# Fitting an antibody Fv to a Hymenobacter helix-turn-helix regulator

The site on this target, a helix-turn-helix transcriptional regulator from Hymenobacter, posed a mixed chemical problem. A loop rich in proline and glycine offered mostly backbone and small nonpolar surfaces, while the neighbouring helices set hydrophobic side chains among charged arginines. A binder had to cover both without leaving buried polar groups unpaired.

Target sequence: MSEPTPPTLAAQFAQRLLERDAPPPPPSQELEAVLDRIQAWLLPPGGTRDTRTHRRQARMLVALMQHPERSTEQLTAASGLEWRAGSRMSLVLFERGLTHRERRGRYFYHRLTRAAEDALLLVVAG

Starting Fv: VH: QVQLQESGPGLVKPSQTLSLTCSFSGFSLSTILNLVGWIRQPSGKGLEWLAHIDHDDEKRYNPSLKSRLTISKDTSKNQVSLKITSVTAADTAVYFCAHIHNPYLTISYWGQGTLVTVSS VL: DIQMTQSTSSLSASVGDRVTITCRASQSIDGGLNWYQQKPGKAVKLLIYYADNLLSGVPSRFSGSGSGTDYTLTISSLQQEDFATYFCQQGYDLSLTFGQGTKLEIK

This is the structural model for those sequences.
Amino acid sequence: MSEPTPPTLAAQFAQRLLERDAPPPPPSQELEAVLDRIQAWLLPPGGTRDTRTHRRQARMLVALMQHPERSTEQLTAASGLEWRAGSRMSLVLFERGLTHRERRGRYFYHRLTRAAEDALLLVVAG
Amino acid sequence: QVQLQESGPGLVKPSQTLSLTCSFSGFSLSTILNLVGWIRQPSGKGLEWLAHIDHDDEKRYNPSLKSRLTISKDTSKNQVSLKITSVTAADTAVYFCAHIHNPYLTISYWGQGTLVTVSS
Amino acid sequence: DIQMTQSTSSLSASVGDRVTITCRASQSIDGGLNWYQQKPGKAVKLLIYYADNLLSGVPSRFSGSGSGTDYTLTISSLQQEDFATYFCQQGYDLSLTFGQGTKLEIK
Repeated sequence: MSEPTPPTLAAQFAQRLLERDAPPPPPSQELEAVLDRIQAWLLPPGGTRDTRTHRRQARMLVALMQHPERSTEQLTAASGLEWRAGSRMSLVLFERGLTHRERRGRYFYHRLTRAAEDALLLVVAG
Repeated sequence: QVQLQESGPGLVKPSQTLSLTCSFSGFSLSTILNLVGWIRQPSGKGLEWLAHIDHDDEKRYNPSLKSRLTISKDTSKNQVSLKITSVTAADTAVYFCAHIHNPYLTISYWGQGTLVTVSS
Repeated sequence: DIQMTQSTSSLSASVGDRVTITCRASQSIDGGLNWYQQKPGKAVKLLIYYADNLLSGVPSRFSGSGSGTDYTLTISSLQQEDFATYFCQQGYDLSLTFGQGTKLEIK
């Protein structure tokens, strides 16, 4: 290994100022990191423990971020829940103002509310 | 630091309207996951939820009291108000304002409560 | 509405005891159950959210369990400061309801 040329005082100072003033890196956009942030956002203030339920809700919300509209069956599959549990969870999201739903025949189709879109964008983008 | 403070009349005569105001800080009702609600507790008795209101002005009331309750908010002032009409001695209680976290409704923070006595 | 029942209104125990407080819902609430502690002259405190998740700053001797309709709060080794009334509350429905409360008395 050859020795590096030592930087000038000006270069050393400039580098220290750049590191001091650099914005923090953007948060990871890997799926599990996004799910971690959404799950944390869903927990009450002072909640720190991961829950399977909040993780499954986060998976339903990601599915609606990836596509503007999903059937109850698609949300259930995204969450990993069986149909009855997934249907109930999708109803909770609707009743709490996170999603809209529309009946088409015997099936419901879901989309994020405007308020949920605005909030989730901030959570995901960091 | 989340804080909620109730303000009320202390004493109200029967048949009058009870008005309560909650002033809060450390969160905003403009945020989708925050609700503010009211819970009461008669002396030596259990807790009874009365109403809550969310960011979108969606309101829910205890069904047994719904005809007498009105909840409202002023988001710019961080205030929520409750009115109870036609009060009786049964409405004597400590009244709590509360922060409620959506989507599984969890009461994260409680005010200290204000005593309201209904007496002639 | 979903009715919440705490069948025991008062419970006496000694410091060091393991104490269990039960709560039953009139229908399945899928873990949407919270536990609160109330002491005279103090603000009510959330202890446990969503059945079994301990809030930050709550001592680890507190735990929750249950699913469906049947839920429990357990204090593994009772301390003097745990004398209080404990309430369960369902947040599954938009119309919140509470159990009647269980007063824990220290012998």

All structures and binding outcomes here were computed predictions, and none was measured experimentally. Each mutant was compared with the template, the best design up to that point. Binder residues carry the label VH or VL and are numbered sequentially along each chain; unlabelled residues belong to the target.

## VH P103L + VL S56I

This mutant was predicted to bind far better than the starting Fv and became the template. In CDR-H3, VH Pro103 had rested against Leu42 and Arg96. The leucine kept the packing and backbone hydrogen bond with Arg96 but traded Leu42 for Leu98. In CDR-L2, VL Ile56 met Gly46 just as the serine had.

A larger, more flexible hydrophobic side chain at VH 103 may have fitted the helical surface better, outweighing losses such as the VL Tyr92 hydrogen bond to Arg88. The swaps were not tested separately, however.

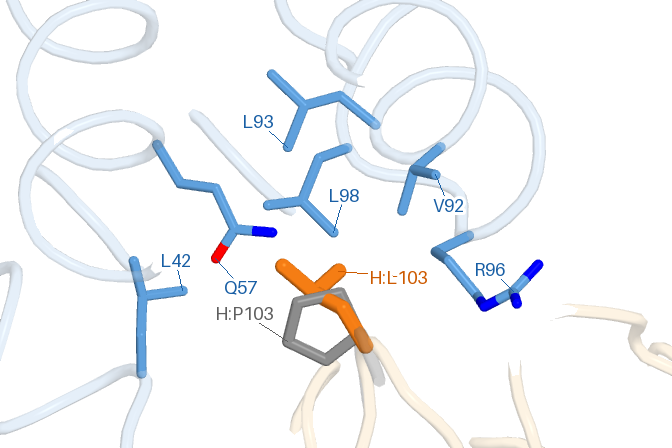
VH P103L beside Leu42, Arg96 and Leu98, with the old side chain gray, the new one orange and target residues blue. These views use one predicted model apiece and draw its polar contacts as dashes; the text follows the consensus of the predictions, so the two can differ.

## VH N102R + VL L94N

These swaps badly hurt predicted binding. VH Arg102 retained the asparagine's contacts with Arg96, while VL Asn94, in CDR-L3, replaced leucine's packing on that residue with a hydrogen bond. VH Leu103 lost its Leu98 contact and its backbone bond to Arg96. Placing a positive charge beside an arginine could have been costly, as could removing its nonpolar cover.

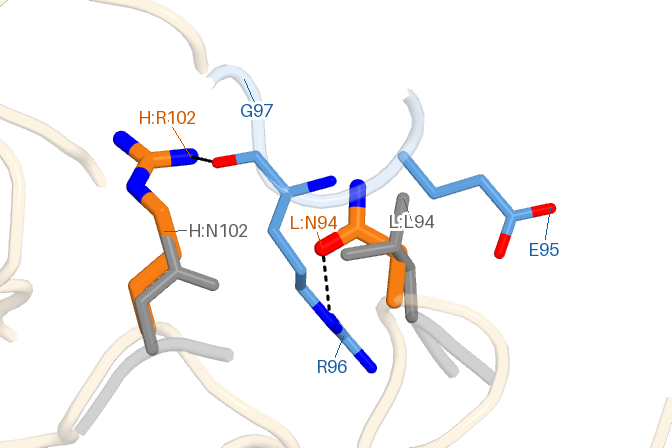
VH N102R and VL L94N with Glu95, Arg96 and Gly97.

## VH Y104V + VH L105D

The computed result for this CDR-H3 pair was a loss in affinity. VH Tyr104 had lain against Thr53 and hydrogen-bonded to Gln57; valine touched Pro44 and His54 instead. VH Asp105 turned a packing contact with Arg96 into a salt bridge, but the backbones of VH Leu103 and VL Tyr92 let go of that arginine. The new charge pair apparently did not repay the lost packing and hydrogen bonds.

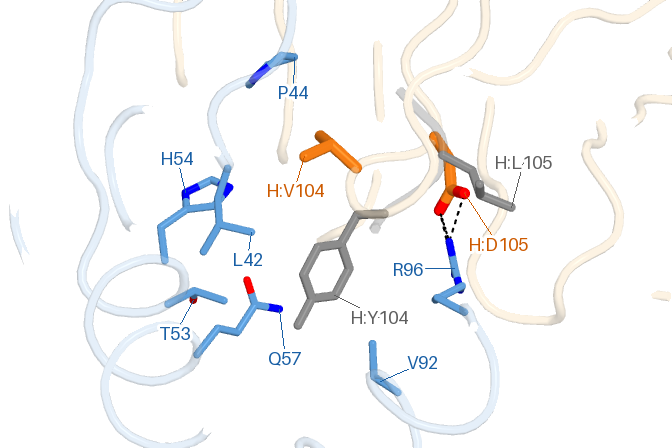
VH Y104V and VH L105D with Pro44, Thr53, His54, Gln57 and Arg96.

## VL Y49R + VL D93Y

This mutant was modelled as a far weaker binder. The framework residue VL Tyr49 had covered Leu43, Pro44 and Gly47, whereas arginine kept only Pro44. Nearby, VH His101 and VH Ser108 came off Pro45. VL 93 merely grazed Arg96 with either side chain, so losing the flat ring against the target loop seemed the likelier cause.

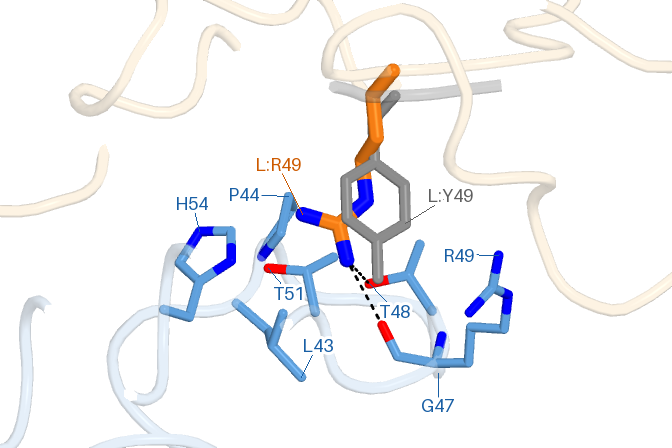
VL Y49R with Leu43, Pro44, Gly47 and His54.

## VH H55F + VL L94N

Predicted binding suffered heavily with this pair. In CDR-H2, VH Phe55 sat against Ala115 as the histidine had, and VL Asn94 again exchanged packing on Arg96 for a hydrogen bond. A second large loss involving VL L94N suggested that Arg96 preferred a leucine neighbour here, although the accompanying swap could have contributed each time.

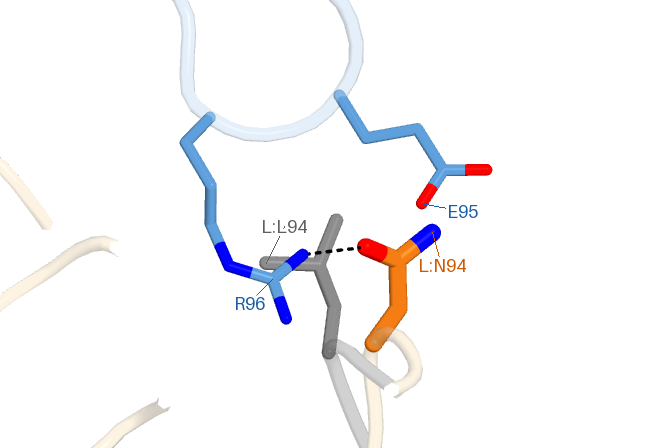
VL L94N with Glu95 and Arg96.

## VH L33M + VH S108F

The prediction for these swaps was a large loss in affinity. In the template, VH Leu33 of CDR-H1 touched Trp41, and VH Ser108 of CDR-H3 touched Pro45. The mutant could not be placed reliably on the target, leaving no new contacts to read. A phenyl ring crowding the space of a small serine was one possible cause.

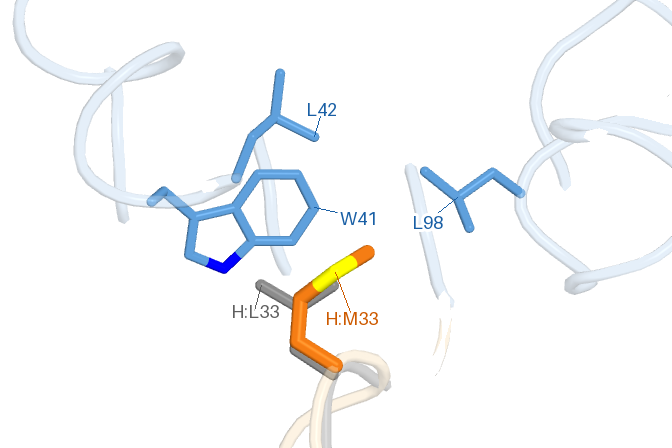
VH L33M with Trp41, Leu42 and Leu98.

## VH N102S + VL D30G

This mutant was expected to bind far worse. VH Ser102 reached Arg96 through its own backbone but lacked the asparagine's packing and side-chain hydrogen bond. In CDR-L1, glycine removed the salt bridge between VL Asp30 and Arg88. VH Leu103 also stopped packing against Arg96 and Leu98, so shortening these side chains probably loosened the hold on both arginines.

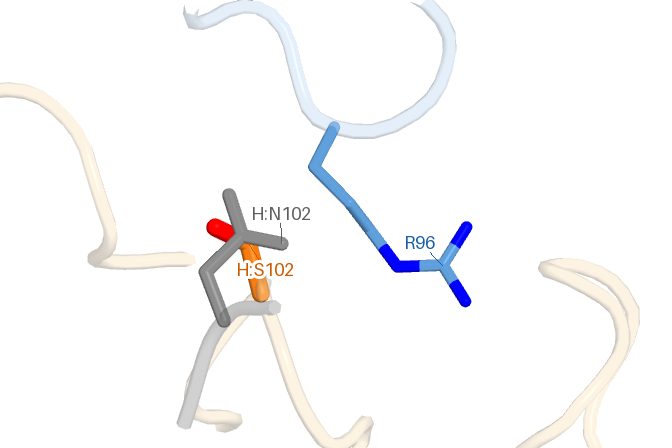
VH N102S beside Arg96.

## VH H101V + VL Y50H

Together these swaps sharply reduced modelled binding, and no dependable bound structure emerged. VH His101 had hydrogen-bonded to the backbone of Leu42 and Leu43 while lying along Leu43, Pro44 and Pro45. VL Tyr50 had touched Thr53. A valine side chain cannot form hydrogen bonds, which offered a plausible explanation, though the smaller ring at VL 50 may also have mattered.

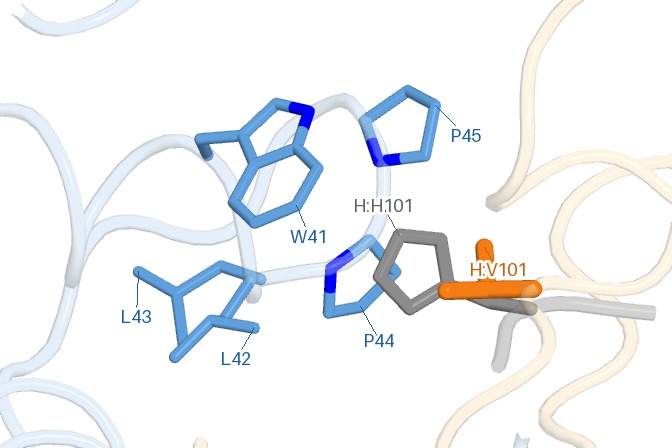
VH H101V with the target stretch from Trp41 to Pro45.

## VH L33F + VL L94Y

Computed affinity fell steeply for this mutant. The original leucines had met Trp41 and Arg96, respectively, and their replacements gave no trustworthy arrangement of the complex. Larger, rigid rings may have overfilled spaces suited to leucine, but there were no contacts to confirm it.

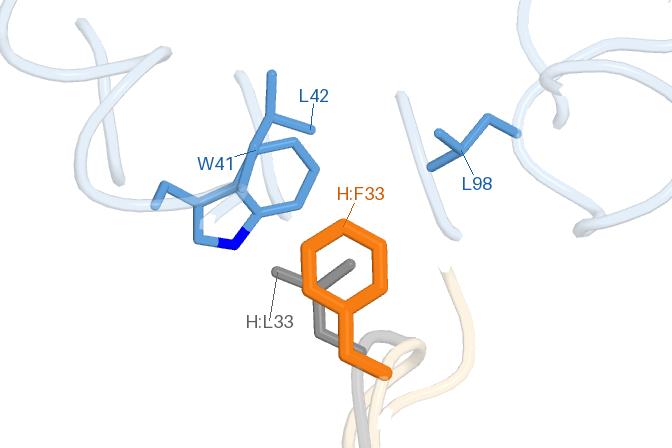
VH L33F with Trp41, Leu42 and Leu98.

## VH H101I + VH L105W

This mutant was predicted to bind far more weakly, and its position on the target was uncertain. Isoleucine, like valine, could not reproduce the hydrogen bonds from VH His101 to the target backbone. Tryptophan added considerable bulk where VH Leu105 had leaned on Arg96. Either swap could have disrupted the fit.

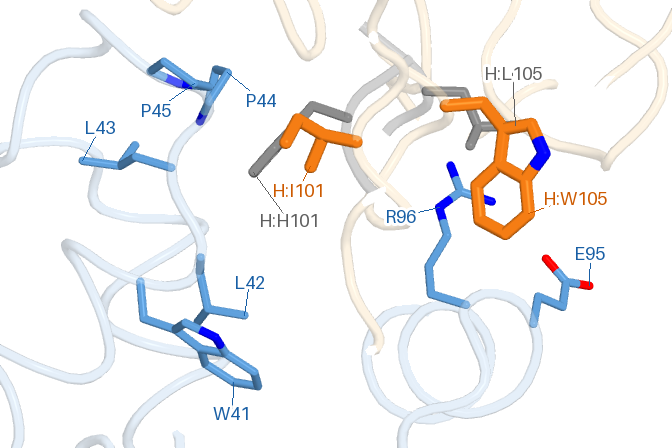
VH H101I and VH L105W with Leu42, Leu43, Pro44, Pro45 and Arg96.

## VL G32E + VL G91S

This pair helped predicted binding, and both swaps joined the template. In CDR-L1, VL Gly32 had made no lasting contact, whereas glutamate formed a salt bridge with Arg88. VL Ser91 lost the glycine's backbone bond to Arg96, but the VH Asn102 backbone gained one. VH Tyr104 picked up Pro44 and a hydrogen bond to His54, while some packing on Pro45 and Leu98 disappeared.

The acid facing Arg88 was the most apparent source of the gain, although its effect was not separated from that of the serine.

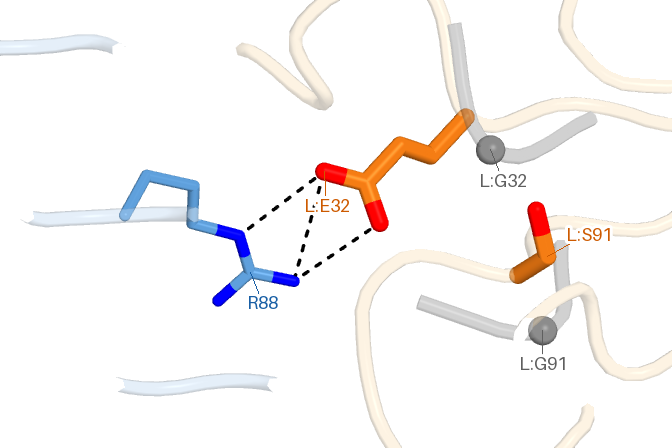
VL G32E and VL G91S with Arg88.

## VH D56E + VH S108D

Against the new template, these swaps brought a loss in predicted affinity. VH Asp56 had no stable contact, and glutamate only brushed Ala115. VH Asp108 kept the serine's contact with Pro45, while VL Tyr49 lost a hydrogen bond to His54. A carboxylate against proline may have shed water without finding a compensating charge.

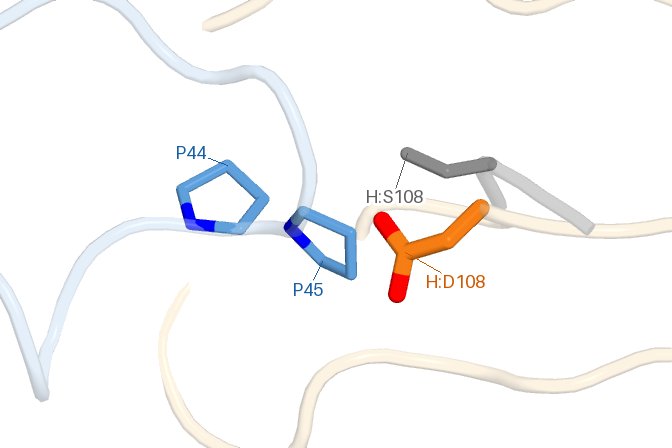
VH S108D beside Pro44 and Pro45.

## VH L33V + VL D30E

This mutant was computed to bind far worse, despite its conservative chemistry. VH Val33 still touched Trp41, but neighbouring VH Ile32 lost Ala116, and the VL Tyr49 bond to His54 went too. VL Asp30, which paired with Arg84 in this template, became a glutamate that only skimmed Arg88. Side-chain length seemed to matter even with charge and hydrophobic character preserved.

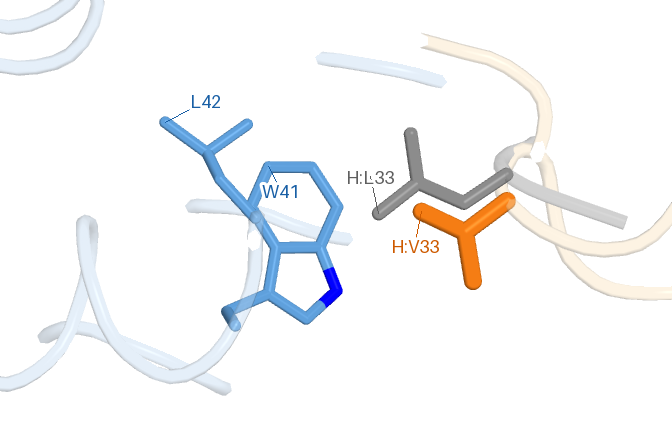
VH L33V beside Trp41 and Leu42.

## VH T31N + VL I56S

These swaps left predicted binding about the same, and the template was kept. VH Asn31 made glancing contact with Trp41, where threonine had no steady partner. The restored VL Ser56 kept the backbone bond to Gly46 without the packing. Tolerance of this reversal hinted that VH P103L had driven the first gain.

The VL Asp30 bridge to Arg84 and the VL Tyr49 bond to His54 also vanished, so their loss alone probably did not explain the preceding setbacks.

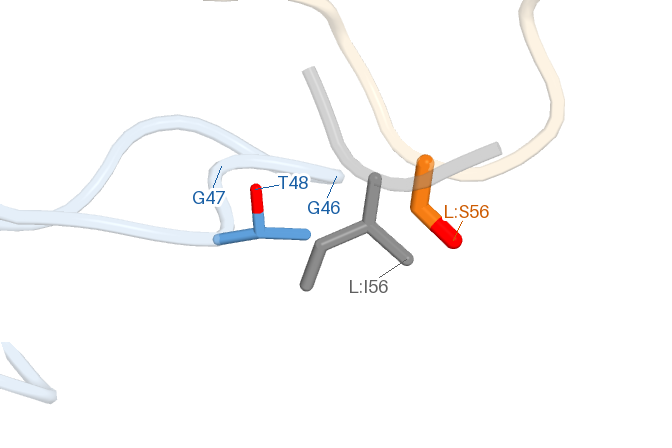
VL I56S with Gly46, Gly47 and Thr48.

## VH L103E + VL Y92D

The modelled outcome was a large drop in affinity, with no reliable placement of the mutant. VH Leu103 had nestled against Leu42 and Arg96 in the template, and VL Tyr92 had covered Arg88 while bonding to it through the backbone. Although both acids were introduced near arginines, they removed nonpolar surface that these positions probably needed.

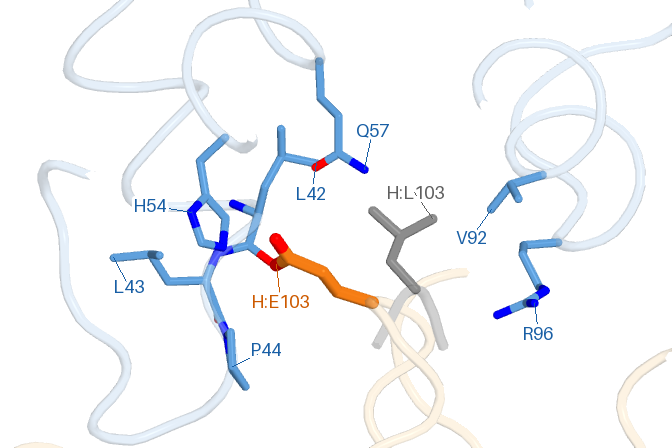
VH L103E, laid onto the template's pose, with Leu42, Val92 and Arg96.

## VL E32Q + VL Y92F

This mutant was predicted to bind far worse. VL Gln32 lost the salt bridge with Arg88 and only grazed Val92 and Arg96, and VL Asp30 parted from Arg84. VL Phe92 preserved the tyrosine's contacts with Arg88. Because glutamine is nearly glutamate's size, the result pointed to the charge at VL 32, without excluding a role for the missing tyrosine hydroxyl.

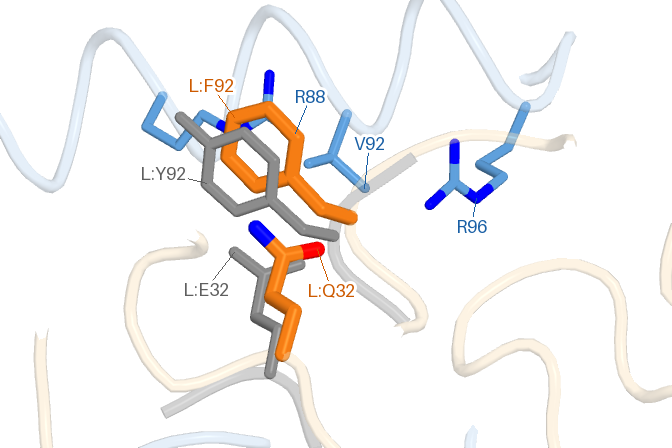
VL E32Q and VL Y92F with Arg88, Val92 and Arg96.

## VH P103L + VL G32E + VL S56I + VL G91S

The best design overall carried these four swaps. It was predicted to bind far better than the starting Fv, with moderate confidence in the modelled interface.

Final Fv: VH: QVQLQESGPGLVKPSQTLSLTCSFSGFSLSTILNLVGWIRQPSGKGLEWLAHIDHDDEKRYNPSLKSRLTISKDTSKNQVSLKITSVTAADTAVYFCAHIHNLYLTISYWGQGTLVTVSS VL: DIQMTQSTSSLSASVGDRVTITCRASQSIDGELNWYQQKPGKAVKLLIYYADNLLIGVPSRFSGSGSGTDYTLTISSLQQEDFATYFCQQSYDLSLTFGQGTKLEIK

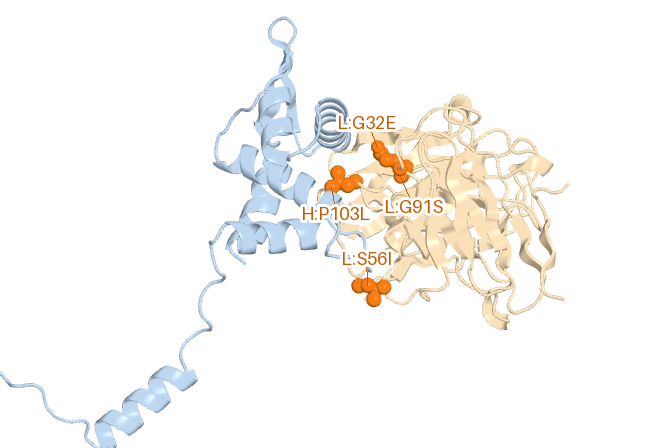
The whole final complex, with the target pale blue, the binder pale orange and side chains that differ from the start as orange spheres.

The predictions favored a binder that treated the target's arginines differently. Arg88 suited a glutamate at VL 32 and a tyrosine at VL 92, with aspartate nearby at VL 30. Arg96 suited leucines at VH 103, VH 105 and VL 94, plus hydrogen bonds from VH Asn102. Along the proline-rich loop and adjacent helix, the preferred set was VH His101 for bonding to backbone, tyrosines at VH 104, VL 49 and VL 50, and a small neutral residue at VH 108. Trp41 was best served by keeping VH Leu33 beside VH Ile32.

Since the swaps came in pairs, each preference remained an inference. Taken together, the predictions argued against replacing packing leucines with polar or bulky aromatic residues, making VH 101 aliphatic, or adding arginines to this interface. They favored adding negative charge where it reached an arginine without giving up existing side-chain packing.